# Interface mutations in a nanobody designed against a DUF995 protein

The starting design is a nanobody (VHH) modelled against a DUF995 domain-containing protein from Paracoccaceae. All structures and binding effects described here come from computed models of the complex, not from measurements.

Target sequence: MRALVALALLPGSALAETPLSAAEFEARSTGRTMTYARDGAVWGREQYLADRRVIWAFEGEACKYGAWQEPQPGLICFAYDDAPQDPSCWRFFDRSGKLFAQSEAAPEAGMLAVVEETPKGMVCGGLGA

Starting design: QVQLVESGGGSVQAGGSLRLSCAASGQFLRFNLVGWFRQAPGKEREGVAALRIIDGKTYYADSVKGRFTVSLDNAKNTVYLQMNSLKPEDTALYYCAAARKPGFFTFDNGKYDYWGQGTQVTVSA

Predicted complex (target, then binder):
Amino acid sequence: MRALVALALLPGSALAETPLSAAEFEARSTGRTMTYARDGAVWGREQYLADRRVIWAFEGEACKYGAWQEPQPGLICFAYDDAPQDPSCWRFFDRSGKLFAQSEAAPEAGMLAVVEETPKGMVCGGLGA
Amino acid sequence: QVQLVESGGGSVQAGGSLRLSCAASGQFLRFNLVGWFRQAPGKEREGVAALRIIDGKTYYADSVKGRFTVSLDNAKNTVYLQMNSLKPEDTALYYCAAARKPGFFTFDNGKYDYWGQGTQVTVSA
């Protein structure tokens, strides 16, 4: 009965971090509006809707509408209506409940961090400022 | 205060190549956008290429797509503009510019906070 814990290989402690799957990301994000920051400065906000739809706004700019997909395991790609053929692809990491996003194309540039979450929708009638 | 310094300009025959460099007193990784602009005599300054730092996306004017490439070398803290298949109409003073402000404004001159002095590129027929 005391089988040794060879199963402790589950990577919950992620030094070689595993990004969130689409299912994990969807569960974590849908119904939330998340504020992303870079180096302590607000970068923008994204509202996550049903059916993987999104509303994005850079700080001080108008909203963009789009959707995300997982074209490869652990890669979350956003396409917005103003540039539908130019997706932006990210890996998302949960570090003790805090969410981080790293660009696939420029991982050395660092990560965006989610610094605020709310169930309230974005206001898009003017700039989100 | 960040200062930008371009180098690598010069004279070249049509069909040739040049690589421009932009050095900064601060780290390029801390910007939102780095762009290359050019101004020919008697013309308005126009955007040529831009790099969005956080996600590595690149943007090009239609007149240079497929010929020019913008890139960042983090180890050297240097942004490059590789210019291939040069044409006489590429003759201009080329400027490096950088912006910290987040947003999507690839070639909006007024949104770039820091500018270099420019480096001359002359392409002879």

Numbering is sequential along each chain, not by an antibody scheme, and residues belong to the binder unless labelled as the target's. CDR1 lies along target R38 and D39. In CDR2, I54 sits among target R38, W43, W90, A109 and L112, while K57 pairs with target D86. In CDR3, P102 and F104 rest against target W43 and F58, respectively.

## CDR1 and the base of CDR3

Round 1 tests L29N/R30D/F31L. L29 and F31 make backbone hydrogen bonds to target R38, L29 touches target A109, and R30 forms a salt bridge with target D39. The mutations leave predicted binding essentially as it was, and the parent sequence is retained. L31 keeps its backbone bond, but N29 and D30 make little contact. New hydrogen bonds from N32 to target R38 and W43, and packing of R52 against target F58, may compensate.

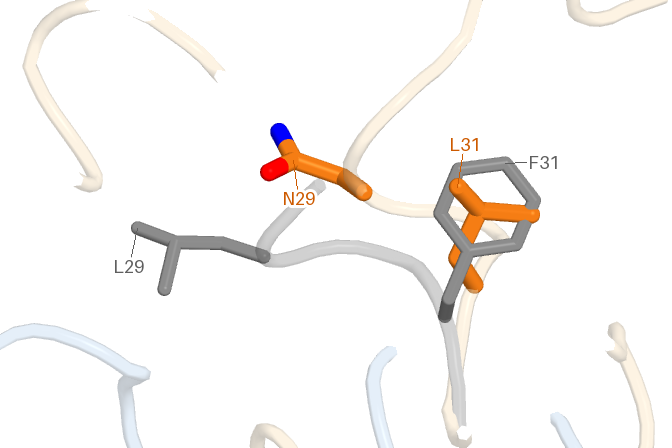
L29N and F31L, with the old binder laid onto the new pose; close-ups show old side chains in gray, new ones in orange and any nearby target residues in blue. Throughout, dashed lines are the polar contacts of just the one model drawn; the discussion ignores those that don't recur across predictions.

Round 2 introduces A99S at a CDR3 position with no stable target contact. Predicted binding moves sharply upward, and this variant becomes the parent sequence. S99 also makes no lasting contact, although N32 gains a hydrogen bond to target R38. The added hydroxyl may influence loop conformation, but the contacts do not explain so large a gain.

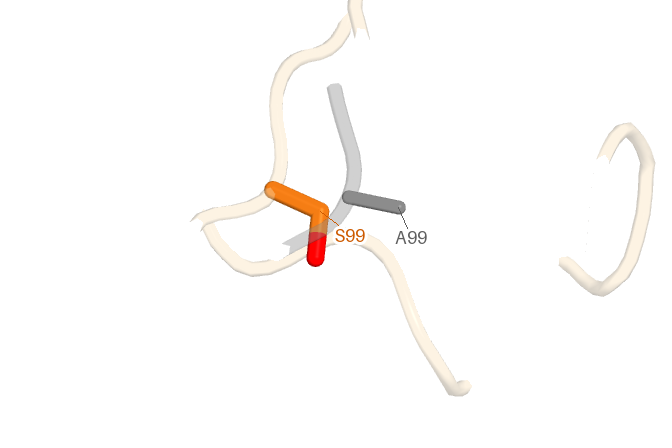
A99S, with no target residue close enough to be drawn.

## The surface around target W43 and W90

Round 3 makes I54Y, replacing the isoleucine seated in the largely hydrophobic patch around target W43, W90 and L112. Applied to the parent sequence, it strongly disfavors predicted binding and is dropped. The variant cannot be placed reliably on the target. A rigid, hydroxyl-bearing ring is probably too bulky for this site.

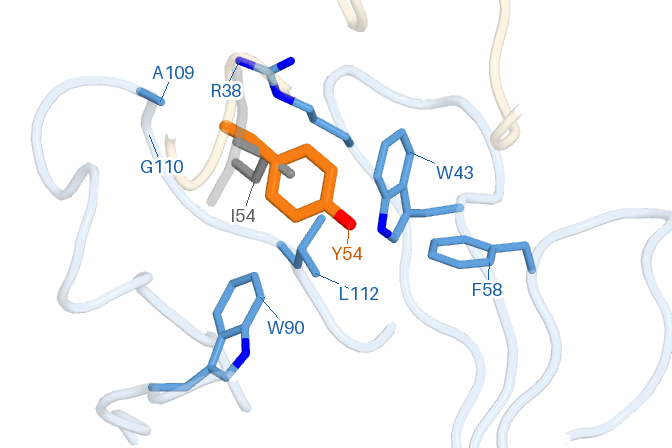
I54Y laid onto the earlier pose, with target R38, W43, W90, A109 and L112.

Round 4 tests N32P in CDR1, where asparagine hydrogen-bonds to target R38 and lies against target W43. With this mutation, engagement is expected to be greatly impaired, and the parent sequence stands. Proline still touches the tryptophan but cannot supply the side-chain hydrogen bond, and F31 loses its backbone bond to target R38. In this background, those losses may outweigh new contacts with target F58 and E61.

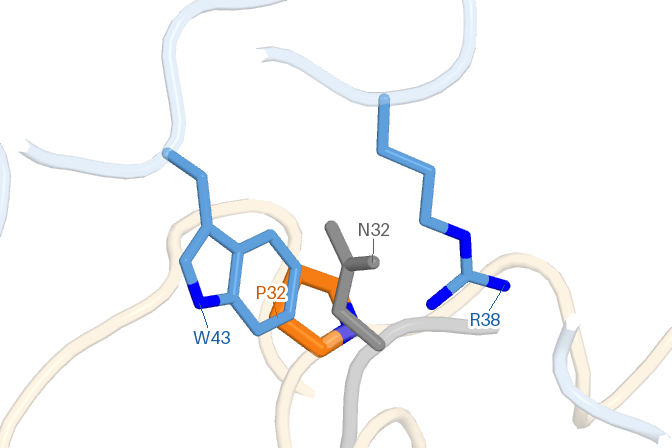
N32P beside target R38 and W43.

Round 5 changes CDR2 by R52L/I53Y/K57H. R52 rests on target W43, and I53 only grazes the surface. K57 forms a salt bridge with target D86, hydrogen-bonds to the backbone of target D86 and P87, and touches target S88. What follows is a large predicted impairment, and the set is discarded. No reliable pose emerges. Histidine lacks the reach and dependable charge of lysine, a plausible cause that cannot be separated from the other mutations.

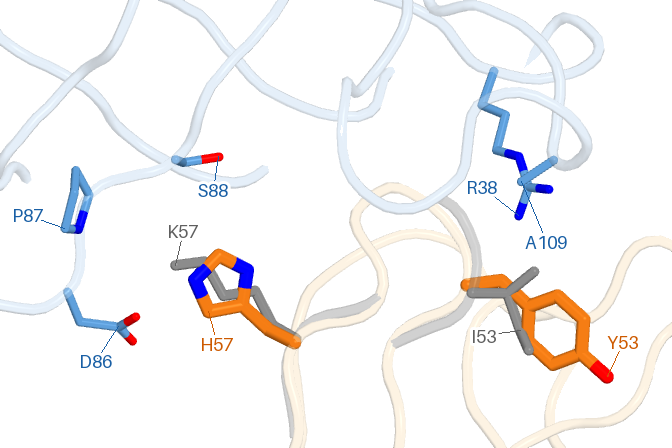
K57H and I53Y laid onto the earlier pose, with target R38, D86, P87, S88 and A109.

Round 6 combines D55V/K57A/G103R. D55 lies against target W90, K57 holds the loop around target D86, and G103 brushes target W43 and F58. The net effect is to reduce predicted binding greatly, so none is kept. V55 preserves the tryptophan contact, R103 scarcely reaches target E59 and E61, and A57 disengages. Loss of the lysine's salt bridge and hydrogen bonds probably contributes, although R52 also leaves target W43.

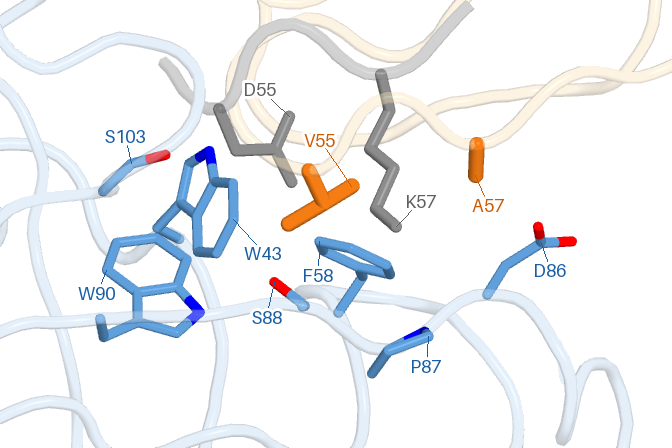
D55V and K57A with target D86, P87, S88, W90 and neighboring residues.

Round 7 tests N32K, again replacing the asparagine that contacts target R38 and W43. The direction of predicted binding is steeply downward, and the mutation is rejected. K32 forms a salt bridge with target E61, but the nanobody adopts a different pose. The long cationic side chain may be poorly accommodated beside target R38, and a new ion pair need not repay the cost of rearranging an interface.

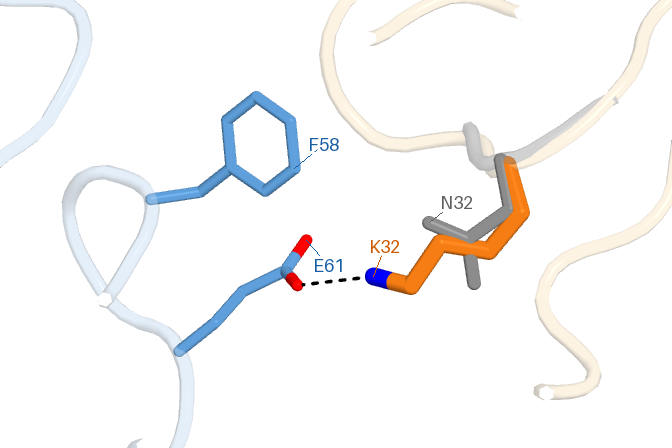
N32K with target F58 and E61, the old binder laid onto the new pose.

## The hydrophobic patch and its rim

Round 8 introduces L29I/I54M/F104D. L29 contacts target R38, E108 and A109, I54 occupies the hydrophobic patch, and F104 leans on target F58. Together the mutations favor predicted binding and enter the parent sequence. I29 keeps the leucine's contacts, while M54 retains those of isoleucine and also reaches target M111. D104 still touches target F58 and adds a salt bridge to target K64 and a backbone hydrogen bond to target E61, despite the nearby negative charges of target E61 and D82. Flexible methionine packing and the new ion pair may both help, but neither is tested alone.

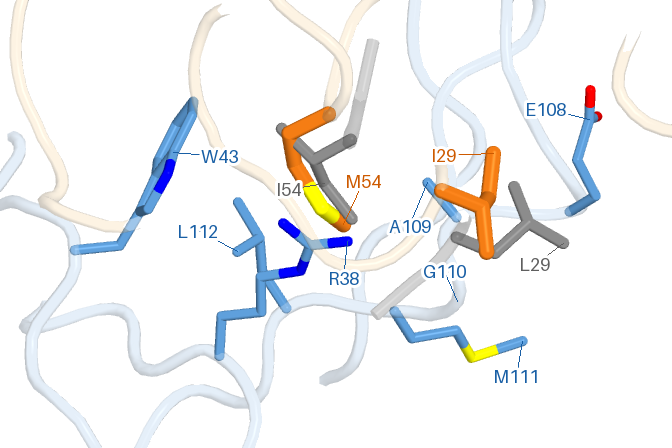
I54M and L29I with target R38, W43 and E108 through L112.

Round 9 makes R30D/R52L/D55V. R30 pairs with target D39, R52 now rests on target F58, and D55 hydrogen-bonds to target S88 while touching target W90. If the binder takes on this set, modelled engagement is severely impaired, so the parent sequence is unchanged. No dependable pose is found. Charge reversal near target D39 could be unfavorable, but the round 1 variant tolerates R30D, which casts more suspicion on the other mutations or their combination.

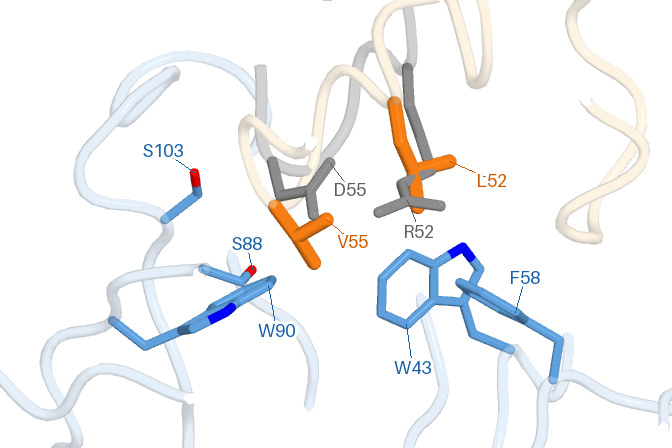
D55V and R52L with target W43, F58, S88, W90 and S103.

Round 10 applies I29Q to a residue that lies against target E108 and A109 and makes a backbone bond to target R38. Weaker predicted binding follows, and isoleucine stays. Q29 keeps the other contacts but loses target A109, suggesting that nonpolar packing helps here. Round 1 loses the same contact without a net penalty, so its value may depend on the surrounding residues.

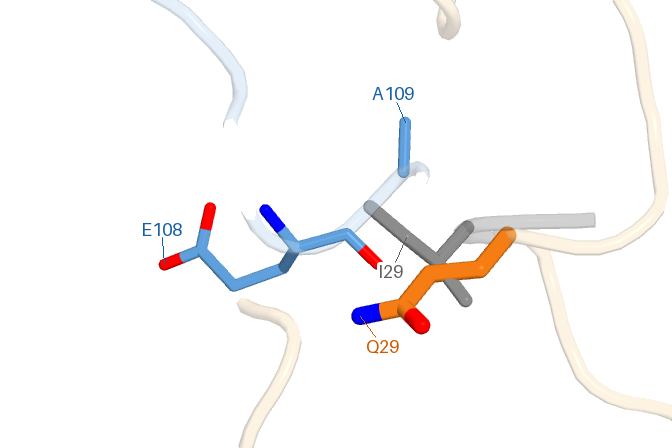
I29Q beside target E108 and A109.

Round 11 tests D55E, lengthening the acidic side chain that contacts target S88 and W90. This basically leaves predicted binding where it was, and the mutation is not adopted. E55 stays against the tryptophan but gives up the hydrogen bond to the serine. New bonds from the M54 backbone to target S103 and from K57 to the backbone of target D86 may balance the loss.

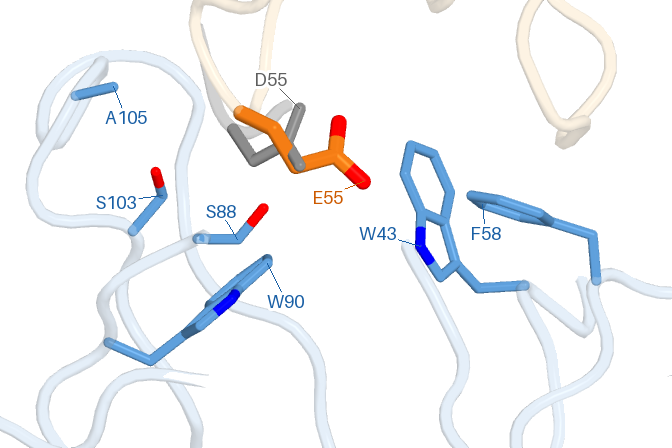
D55E with target S88, W90, S103 and neighboring residues.

## Contacts across the three loops

Round 12 combines F31K/K57S/T58F. F31 makes a backbone bond to target R38, K57 engages target D86 through S88, and T58 is marginally in touch with target D86. Predicted binding falls steeply, and the set is dropped. Without a trustworthy pose, the cause is uncertain. Serine cannot reproduce the lysine's salt bridge, however, and the result resembles those of the sets containing K57H and K57A.

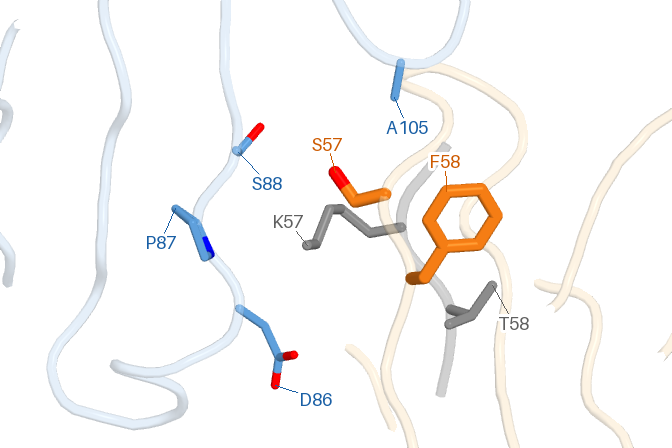
K57S and T58F with target D86, P87, S88 and A105.

Round 13 introduces R30S/F31W/P102V, at residues that contact target D39, R38 and W43, respectively. On the parent sequence, these mutations disfavor predicted binding and are not retained. W31 and V102 preserve their predecessors' contacts, but S30 loses the salt bridge and D55 loses its bond to target S88. Each loss is tolerated in an earlier round, so the contacts offer only a partial explanation.

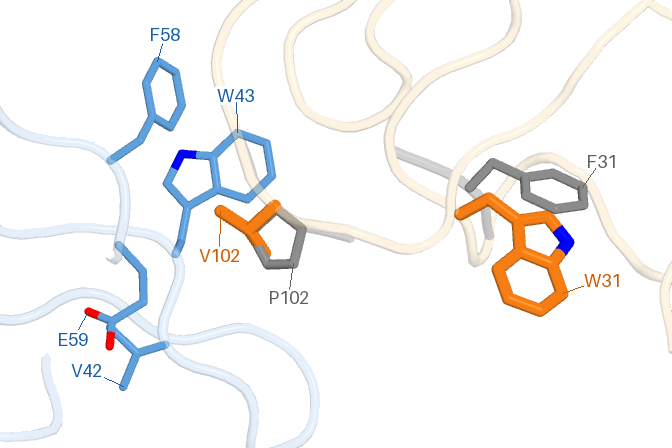
P102V and F31W with target V42, W43, F58 and E59.

Round 14 tests N32P/I53T/D55E. In this parent sequence, N32 only skims target R38 and W43, I53 is similarly peripheral, and D55 contacts target S88 and W90. With these mutations, engagement is predicted to be enhanced, and all are carried forward. P32 settles against target W43, while T53 and E55 make only light contact. The backbone bonds of I29 and F31 to target R38 give way to one from R30, and the M54 backbone bonds to target S103. Because N32P alone is strongly unfavorable in an earlier background and D55E alone is neutral, the gain may reflect I53T or a CDR1 arrangement available only in this context.

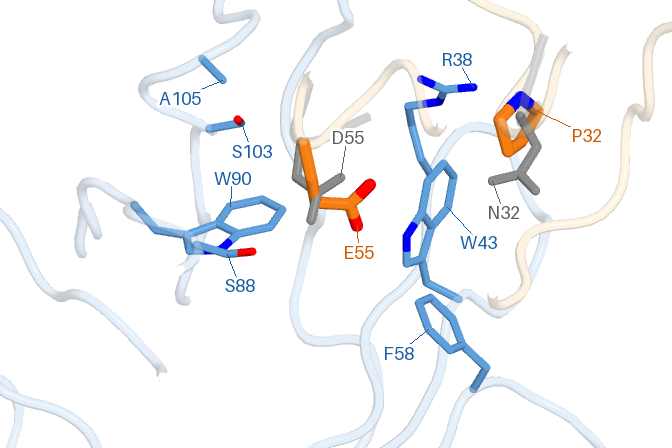
D55E and N32P with target R38, W43, F58, S88, W90, S103 and A105.

Round 15 changes the binder by R52Y/P102N/D104T. R52 lies on target F58 near the like charge of target K64, P102 touches target W43, and D104 pairs with target K64. The consequence is a large predicted impairment, and the parent sequence is kept. Y52 makes no stable contact, N102 touches target W43 and F58, and T104 hydrogen-bonds to target E61 but lacks the salt bridge. Losing that ion pair and the arginine's packing probably outweighs any relief of charge repulsion.

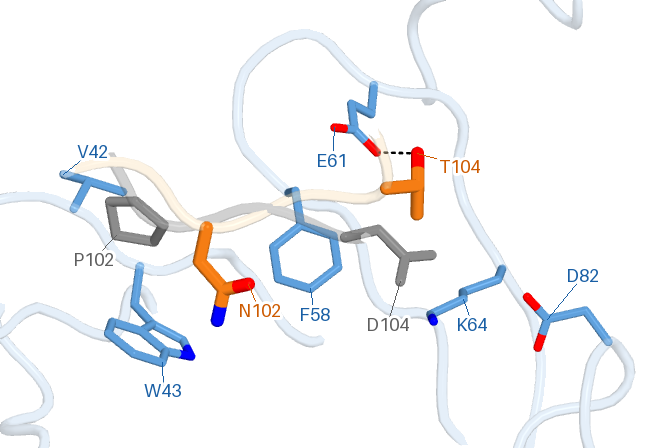
D104T and P102N with target V42, W43, F58, E61, K64 and D82.

## The assembled interface

The best design is the round 14 variant, L29I/N32P/I53T/I54M/D55E/A99S/F104D. Its interface is modelled with confidence, and its predicted binding is far better than that of the starting design.

Final design: QVQLVESGGGSVQAGGSLRLSCAASGQFIRFPLVGWFRQAPGKEREGVAALRTMEGKTYYADSVKGRFTVSLDNAKNTVYLQMNSLKPEDTALYYCAASRKPGDFTFDNGKYDYWGQGTQVTVSA

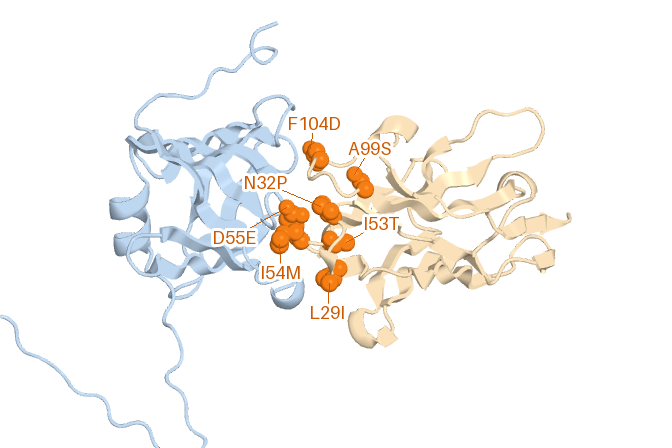
The final complex, with the target in pale blue, the binder in pale orange and side chains that differ from the start as orange spheres.

The predictions favor a nonaromatic hydrophobic residue such as methionine at position 54, against target W43, W90 and L112. Around it they favor complementary charges: K57 for target D86, D104 for target K64 and, less strictly, R30 for target D39. I29 supplies nonpolar packing against target A109, R52 covers target F58, and P32 and P102 meet target W43, although P32 depends on context. Serine at position 99 is strongly favored despite lacking a steady target contact.

Tyrosine at 54, lysine at 32 and glutamine at 29 are each disfavored as single mutations. Every variant that replaces R52 or K57 is also predicted to bind much more weakly, so both are best retained, with the caveat that neither is mutated alone.